A phenylalanine just beyond the end of a short strand marked the site on the target, a CopG domain DNA-binding protein from Halothiobacillus. The binder was a miniprotein of 87 residues. All structures were models, and every effect on binding came from a calculated interface score rather than a measurement.

Target sequence: MTGIDTSELKHVSLRLSPLGERILRQYTARRGDVARVVDTALQFILQDDRAYQLTLFPRDHSGDIDLFTTSVRLRAQQHQEVTKLCQHLGVSLSVFIEAALIEADARGRLITTRNRI

Starting binder: GEEYVKIRIRNLDDDDDVVIKSATAYVSDENGNEVAELEYTDDDDDDRDARIKRSDLTEPGGIYIARVELEYSNGSTATYKVLIKVR

That phenylalanine, F57, followed the target strand running from Y52 to L56. Binder K81, L83 and K85 paired with this strand through their backbones, and L83 set its side chain among target Y52, L54, L89 and F96. Binder L12 and Y80 rested against target F57, while binder I65 met the helix carrying H88 and L89. Each step mutated the template, meaning the best binder so far, and was compared with it.

## Step 1

V5→I/Y80→F lowered predicted affinity. Binder position 5 only grazed target Q53 with either side chain, and F80 lay against target T55 and F57 as the tyrosine had. Elsewhere, binder K81 gained a hydrogen bond to the target L89 backbone, but N31 lost its bond to target K84, and I63 left target L46. Those losses may have mattered more than the missing hydroxyl. The template was unchanged.

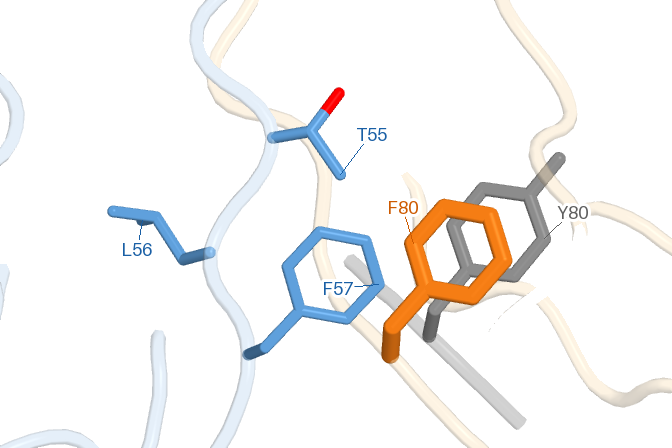
Y80→F beside target T55, L56 and F57, with the old side chain in gray, the new one in orange and target residues in blue. Only one of the repeated predictions is pictured each time, with dashes for its possible hydrogen bonds; only those that persist from model to model count as bonds in the text.

## Step 2

Y80→H/L83→V was predicted to be very harmful, and no reliable complex was modelled. Histidine offered target T55 and F57 a smaller, more polar ring, while valine shortened the side chain that had reached target Y52, L54, L89 and F96. Either could have loosened the pairing strand. Neither was kept.

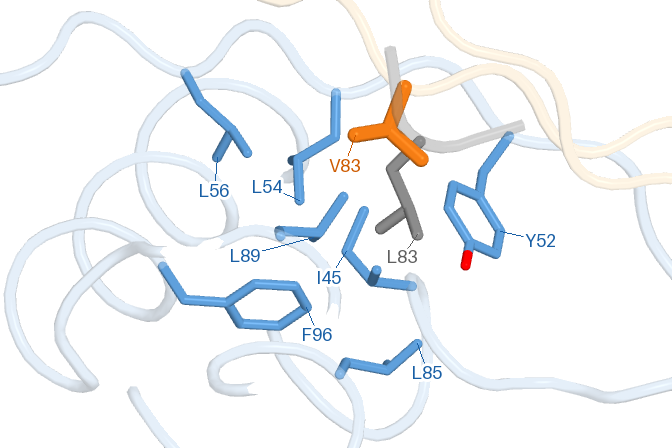
L83→V among target Y52, L54, L89 and F96.

## Step 3

With S28→A/T79→K/Y80→F/R87→D, predicted binding was stronger, and this became the template. D87, at the binder's tail, formed a hydrogen bond to the target A51 backbone, which arginine had only brushed. K79 lightly touched target F57 and P58, F80 kept the tyrosine's packing, and A28 stayed clear of the target.

Binder R8 also engaged, bonding through its backbone to target Q53, packing against it and forming a salt bridge with target E103. These gains apparently outweighed lost contacts with target H88, K84 and L46. Since Y80→F had also appeared in step 1, it was unlikely to explain the gain alone.

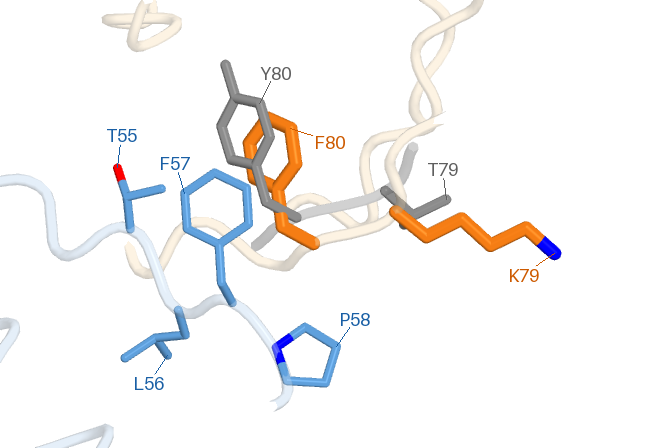
Y80→F and T79→K near target T55, F57 and P58, with the old binder laid onto the new pose.

## Step 4

I7→V/D16→P/A78→I was expected to enhance affinity, and all three were carried forward. On the pairing strand, I78 reached target F57, where alanine had made no steady contact, and binder L83 settled against target Y52. V7 still only skimmed target Q53, and P16 lay away from the interface. Added hydrophobic cover for F57 was a plausible cause, though no mutation was isolated.

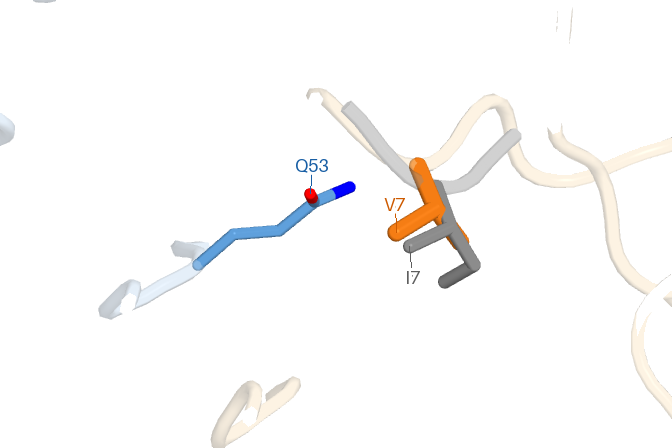
I7→V beside target Q53.

## Step 5

The variant I65→L/F80→H/K85→Y was inferior by the score and was set aside. Y85 preserved backbone pairing and packing with target Y52, but lacked the lysine's hydrogen bond to the target D48 backbone and its salt bridge with D49. A neutral ring seemed a poor match for that acidic loop. The pose shifted as well: L65 no longer packed on target L89, H80 traded target T55 and F57 for P58, and binder R8 lost target E103.

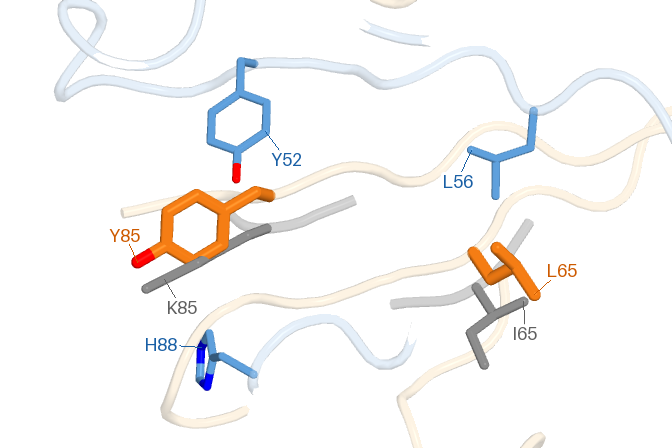
K85→Y and I65→L near target Y52, L56 and H88, with the old binder laid onto the new pose.

## Step 6

Predicted affinity was far lower for V7→S/V82→F/K85→N, which gave no trustworthy pose. Asparagine removed the charge and reach that K85 had used at target D48 and D49. F82 put a bulky ring where valine had lightly touched target Q53, L54 and T55, and S7 made a marginal loop position polar. Their separate effects were unknown, and the template stood.

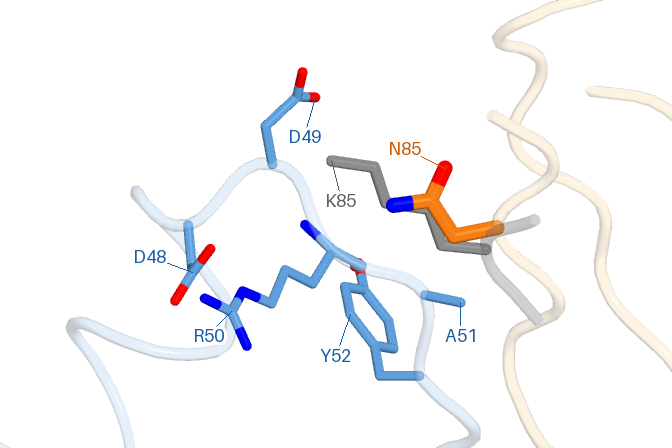
K85→N near target D48, D49 and Y52, with the variant laid onto the earlier pose.

## Step 7

R10→P/E30→M was predicted to be helpful and produced the next template. In a binder loop, M30 packed on target H88, where glutamate had held no steady contact; a flexible nonpolar chain could suit the face of that ring. P10 packed on target F57 as arginine had, and may have stiffened its own loop. Binder R8 added a hydrogen bond to the target Q53 backbone, and V82 drew against the same residue. The credit could not be divided between the mutations.

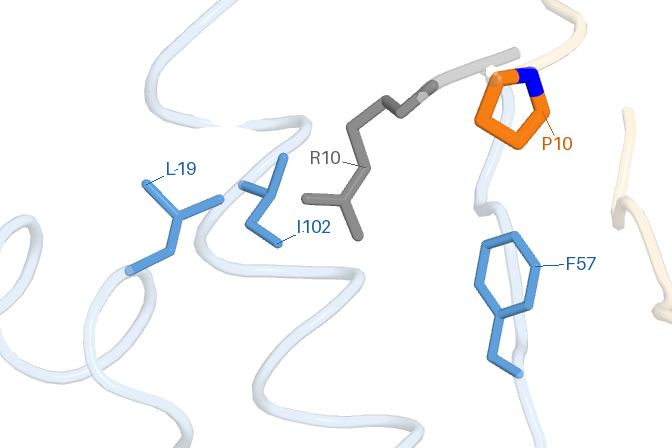
R10→P with target L19, F57 and I102.

## Step 8

R8→M/M30→Q/K81→W/V82→G left predicted binding much weaker and was dropped. The pose moved, and W81 paired with target F57 instead of L56 while packing on F57, R59, V91 and V95. M8 bonded to the target L54 backbone but could not keep the E103 salt bridge. Q30 only brushed target H88, and G82 gave up packing on target Q53. The tryptophan's new contacts evidently did not make up for the disturbed strand pairing and the other losses.

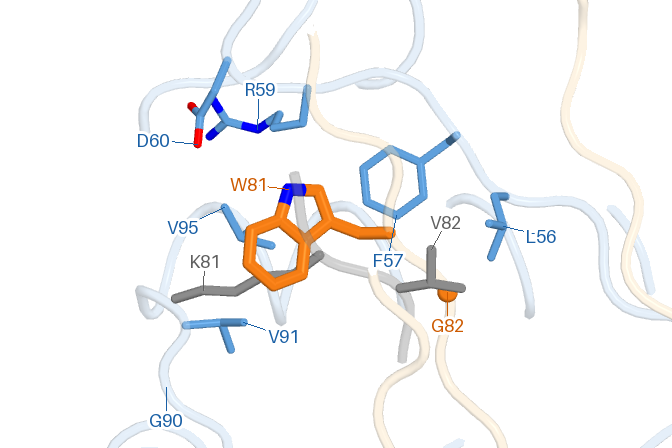
K81→W and V82→G near target L56, F57, R59, V91 and V95, with the old binder laid onto the new pose.

## Step 9

I65→V/L83→E/K85→R was expected to reduce affinity sharply, and no dependable pose emerged. Glutamate would have placed a charge among target Y52, L54 and L89, a likely penalty in so hydrophobic a pocket. V65 shortened the residue resting on target L89, while R85 kept the positive charge with a broader tip. None was retained.

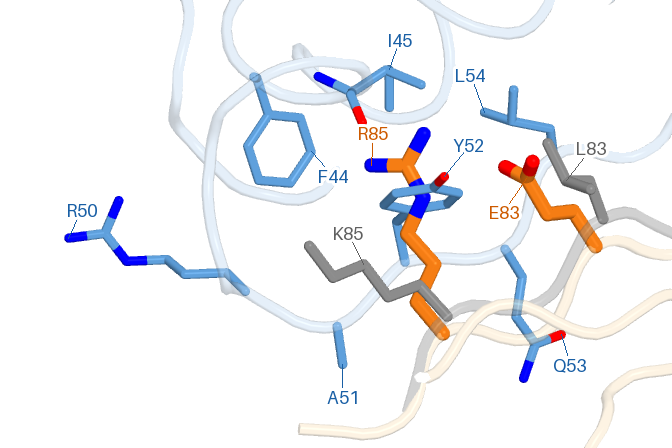
K85→R and L83→E near target R50, A51, Y52 and L54, with the variant laid onto the earlier pose.

## Step 10

By the score, F80→N/K81→A/I84→A/K85→I was far inferior, and the template stayed. No convincing complex was found. The mutations removed the ring lying on target T55 and F57, the amines that had reached the target L89 and D48 backbones, and the bulk covering target Q53. Backbone pairing alone was probably too little to hold the strand.

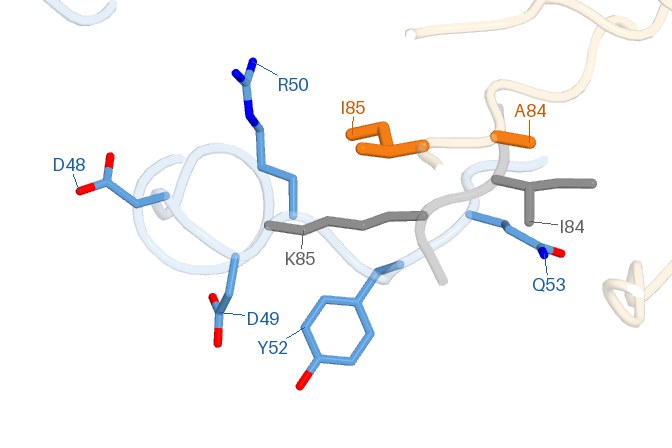
K85→I and I84→A near target D48, D49, Y52 and Q53.

## Step 11

For V5→T/I78→V/K81→Q/L83→A, predicted affinity was lower, so these were discarded. A83 still paired with the target L54 backbone and touched L89, but no longer packed on Y52 or L54, presumably leaving the pocket underfilled. Q81 kept its pairing with target L56 and packed on it, but lost the bond to L89. V78 fell away from target F57, and T5 remained marginal. Because alanine retained a pose, shortening L83 could not by itself explain step 2.

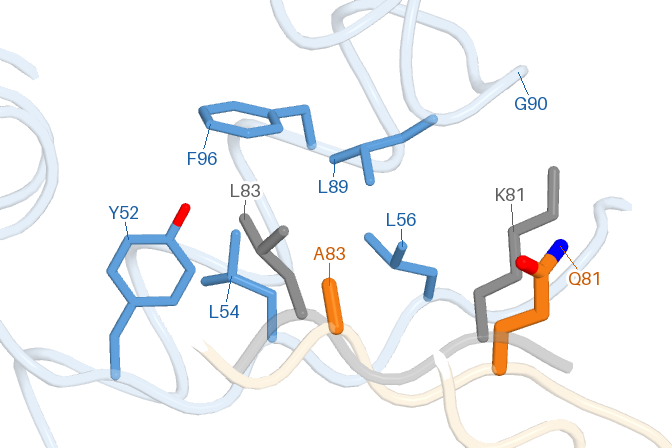
L83→A and K81→Q among target Y52, L54, L56, L89 and F96.

## Step 12

L12→F/R48→M made predicted binding far weaker and was not adopted. F12 packed on target F57 as leucine had, and binder position 48 made no steady target contact in either form. Binder L83 lost its packing on target L54, while K85 gained a bond to the target R50 backbone. These modest changes did not account for so large a drop.

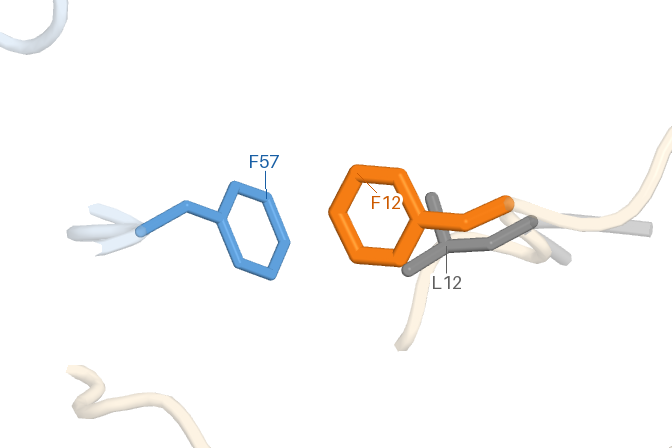
L12→F beside target F57.

## Step 13

K6→P/L12→F/D14→K was predicted to be harmless but no better, leaving the template in place. P6 kept the backbone hydrogen bond to target Q53, suggesting that the lysine side chain was dispensable. F12 lost steady contact with target F57, and K14 made no lasting contact. Tolerance of F12 here cast suspicion on R48→M in step 12, perhaps through the binder's own fold.

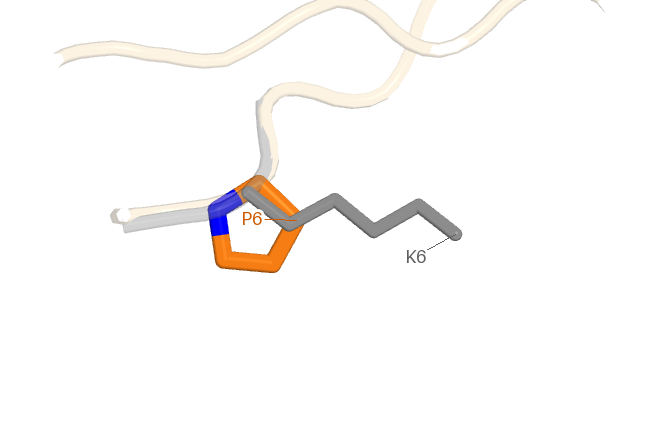
K6→P, with no target residue close enough to be drawn.

## Step 14

A large loss of predicted affinity followed R8→Q/I65→F/F80→T, and the template was kept. Q8 bonded through its backbone to target Q53 and T55 but lost the E103 salt bridge, and T80 barely reached target T55 and F57. F65 spread over target L85, H88 and L89, while binder M30 moved from H88 to L85. Broader helix contact apparently could not replace the charge pair and the aromatic packing.

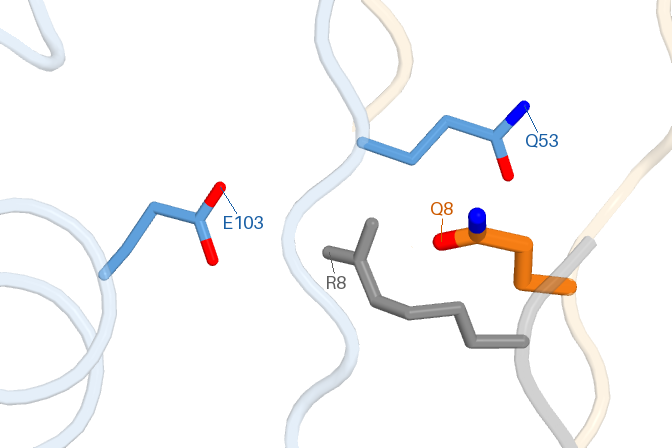
R8→Q with target Q53 and E103.

## Step 15

L12→F/D14→K/I63→L left predicted affinity about the same and was not carried forward. F12 packed on target F57, K14 remained off the interface, and L63 pressed on target Y52, which isoleucine had only grazed. Binder P10 also reached target T55. The extra packing brought no evident benefit.

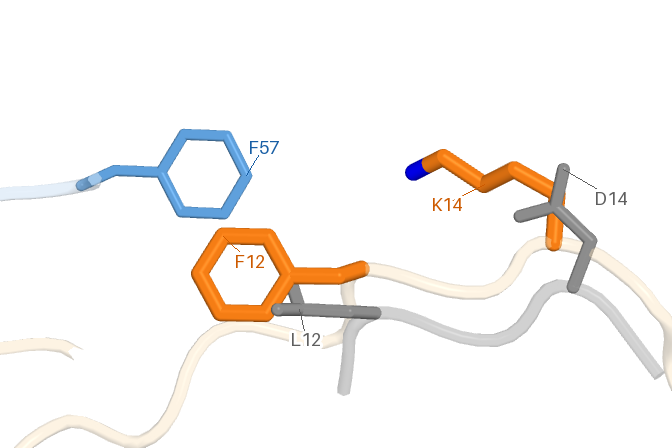
L12→F and D14→K, with target F57 drawn.

## Step 16

D13→K/E71→V was expected to have little effect on affinity, and the template was retained. Neither the loop position nor the strand position held steady contact with the target before or after, which fitted the result. Binder P10 gained packing on target T55, while V82 lost it on target Q53.

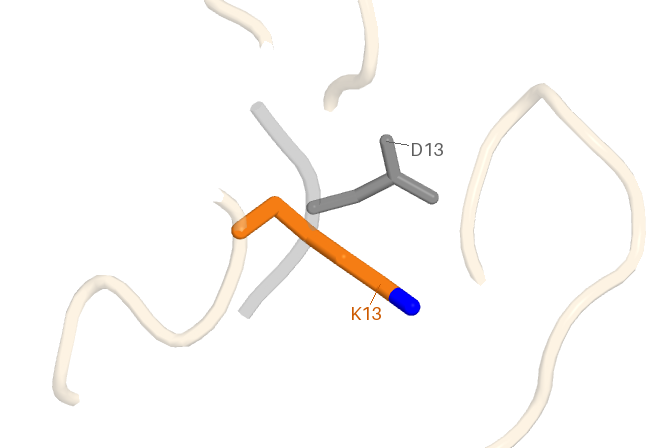
D13→K, with no target residue near enough to be shown.

## Step 17

V7→I/R8→P/P10→R/L83→F was predicted to be severely harmful, gave no credible pose and was rejected. I7 and R10 restored starting residues. Proline removed the backbone NH and charged side chain of R8, which had engaged target Q53 and E103. Phenylalanine may also have crowded the pocket lined by target Y52, L54 and L89.

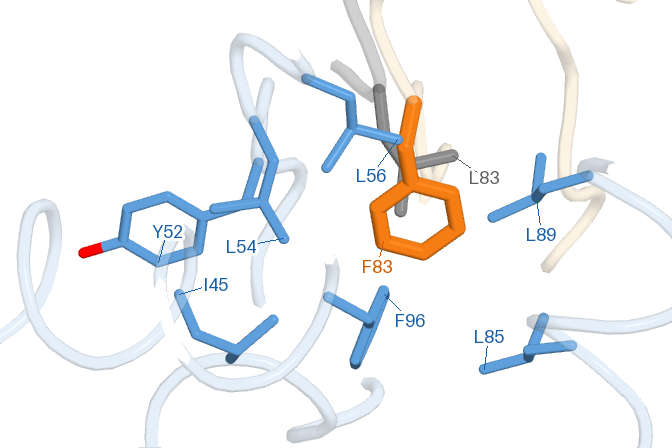
L83→F among target Y52, L54, L89 and F96.

## The resulting binder

The best design was the template from step 7, with far stronger predicted binding than the start and a confidently modelled interface. It carried I7→V, R10→P, D16→P, S28→A, E30→M, A78→I, T79→K, Y80→F and R87→D.

Final binder: GEEYVKVRIPNLDDDPDVVIKSATAYVADMNGNEVAELEYTDDDDDDRDARIKRSDLTEPGGIYIARVELEYSNGSTIKFKVLIKVD

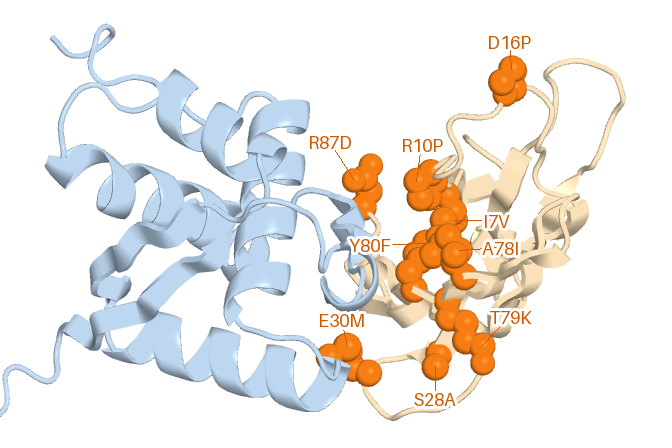
The whole final complex, with the target in pale blue, the binder in pale orange and side chains that differ from the start as orange spheres.

## What the target wanted

The predictions favored a binder strand paired with target L56, L54 and Y52 through positions 81, 83 and 85. Leucine suited the hydrophobic pocket at 83, and lysines at 81 and 85 reached the backbones of target L89 and D48. Arginine at 8 linked target Q53 with E103, while V82 and I84 also covered Q53. An aromatic ring at 80, supported by P10 and L12, suited target F57, and nonpolar M30 and I65 suited target H88 and L89.

The predictions disfavored variants with a smaller, charged or aromatic residue at 83, a small or polar replacement for F80, or substitutions of R8, I65, K81, V82 or K85. Changes at binder positions 6, 13, 14, 63 and 71 were tolerated, whereas R48 seemed worth preserving despite lying off the interface. Because mutations always came in groups, each preference remained an inference.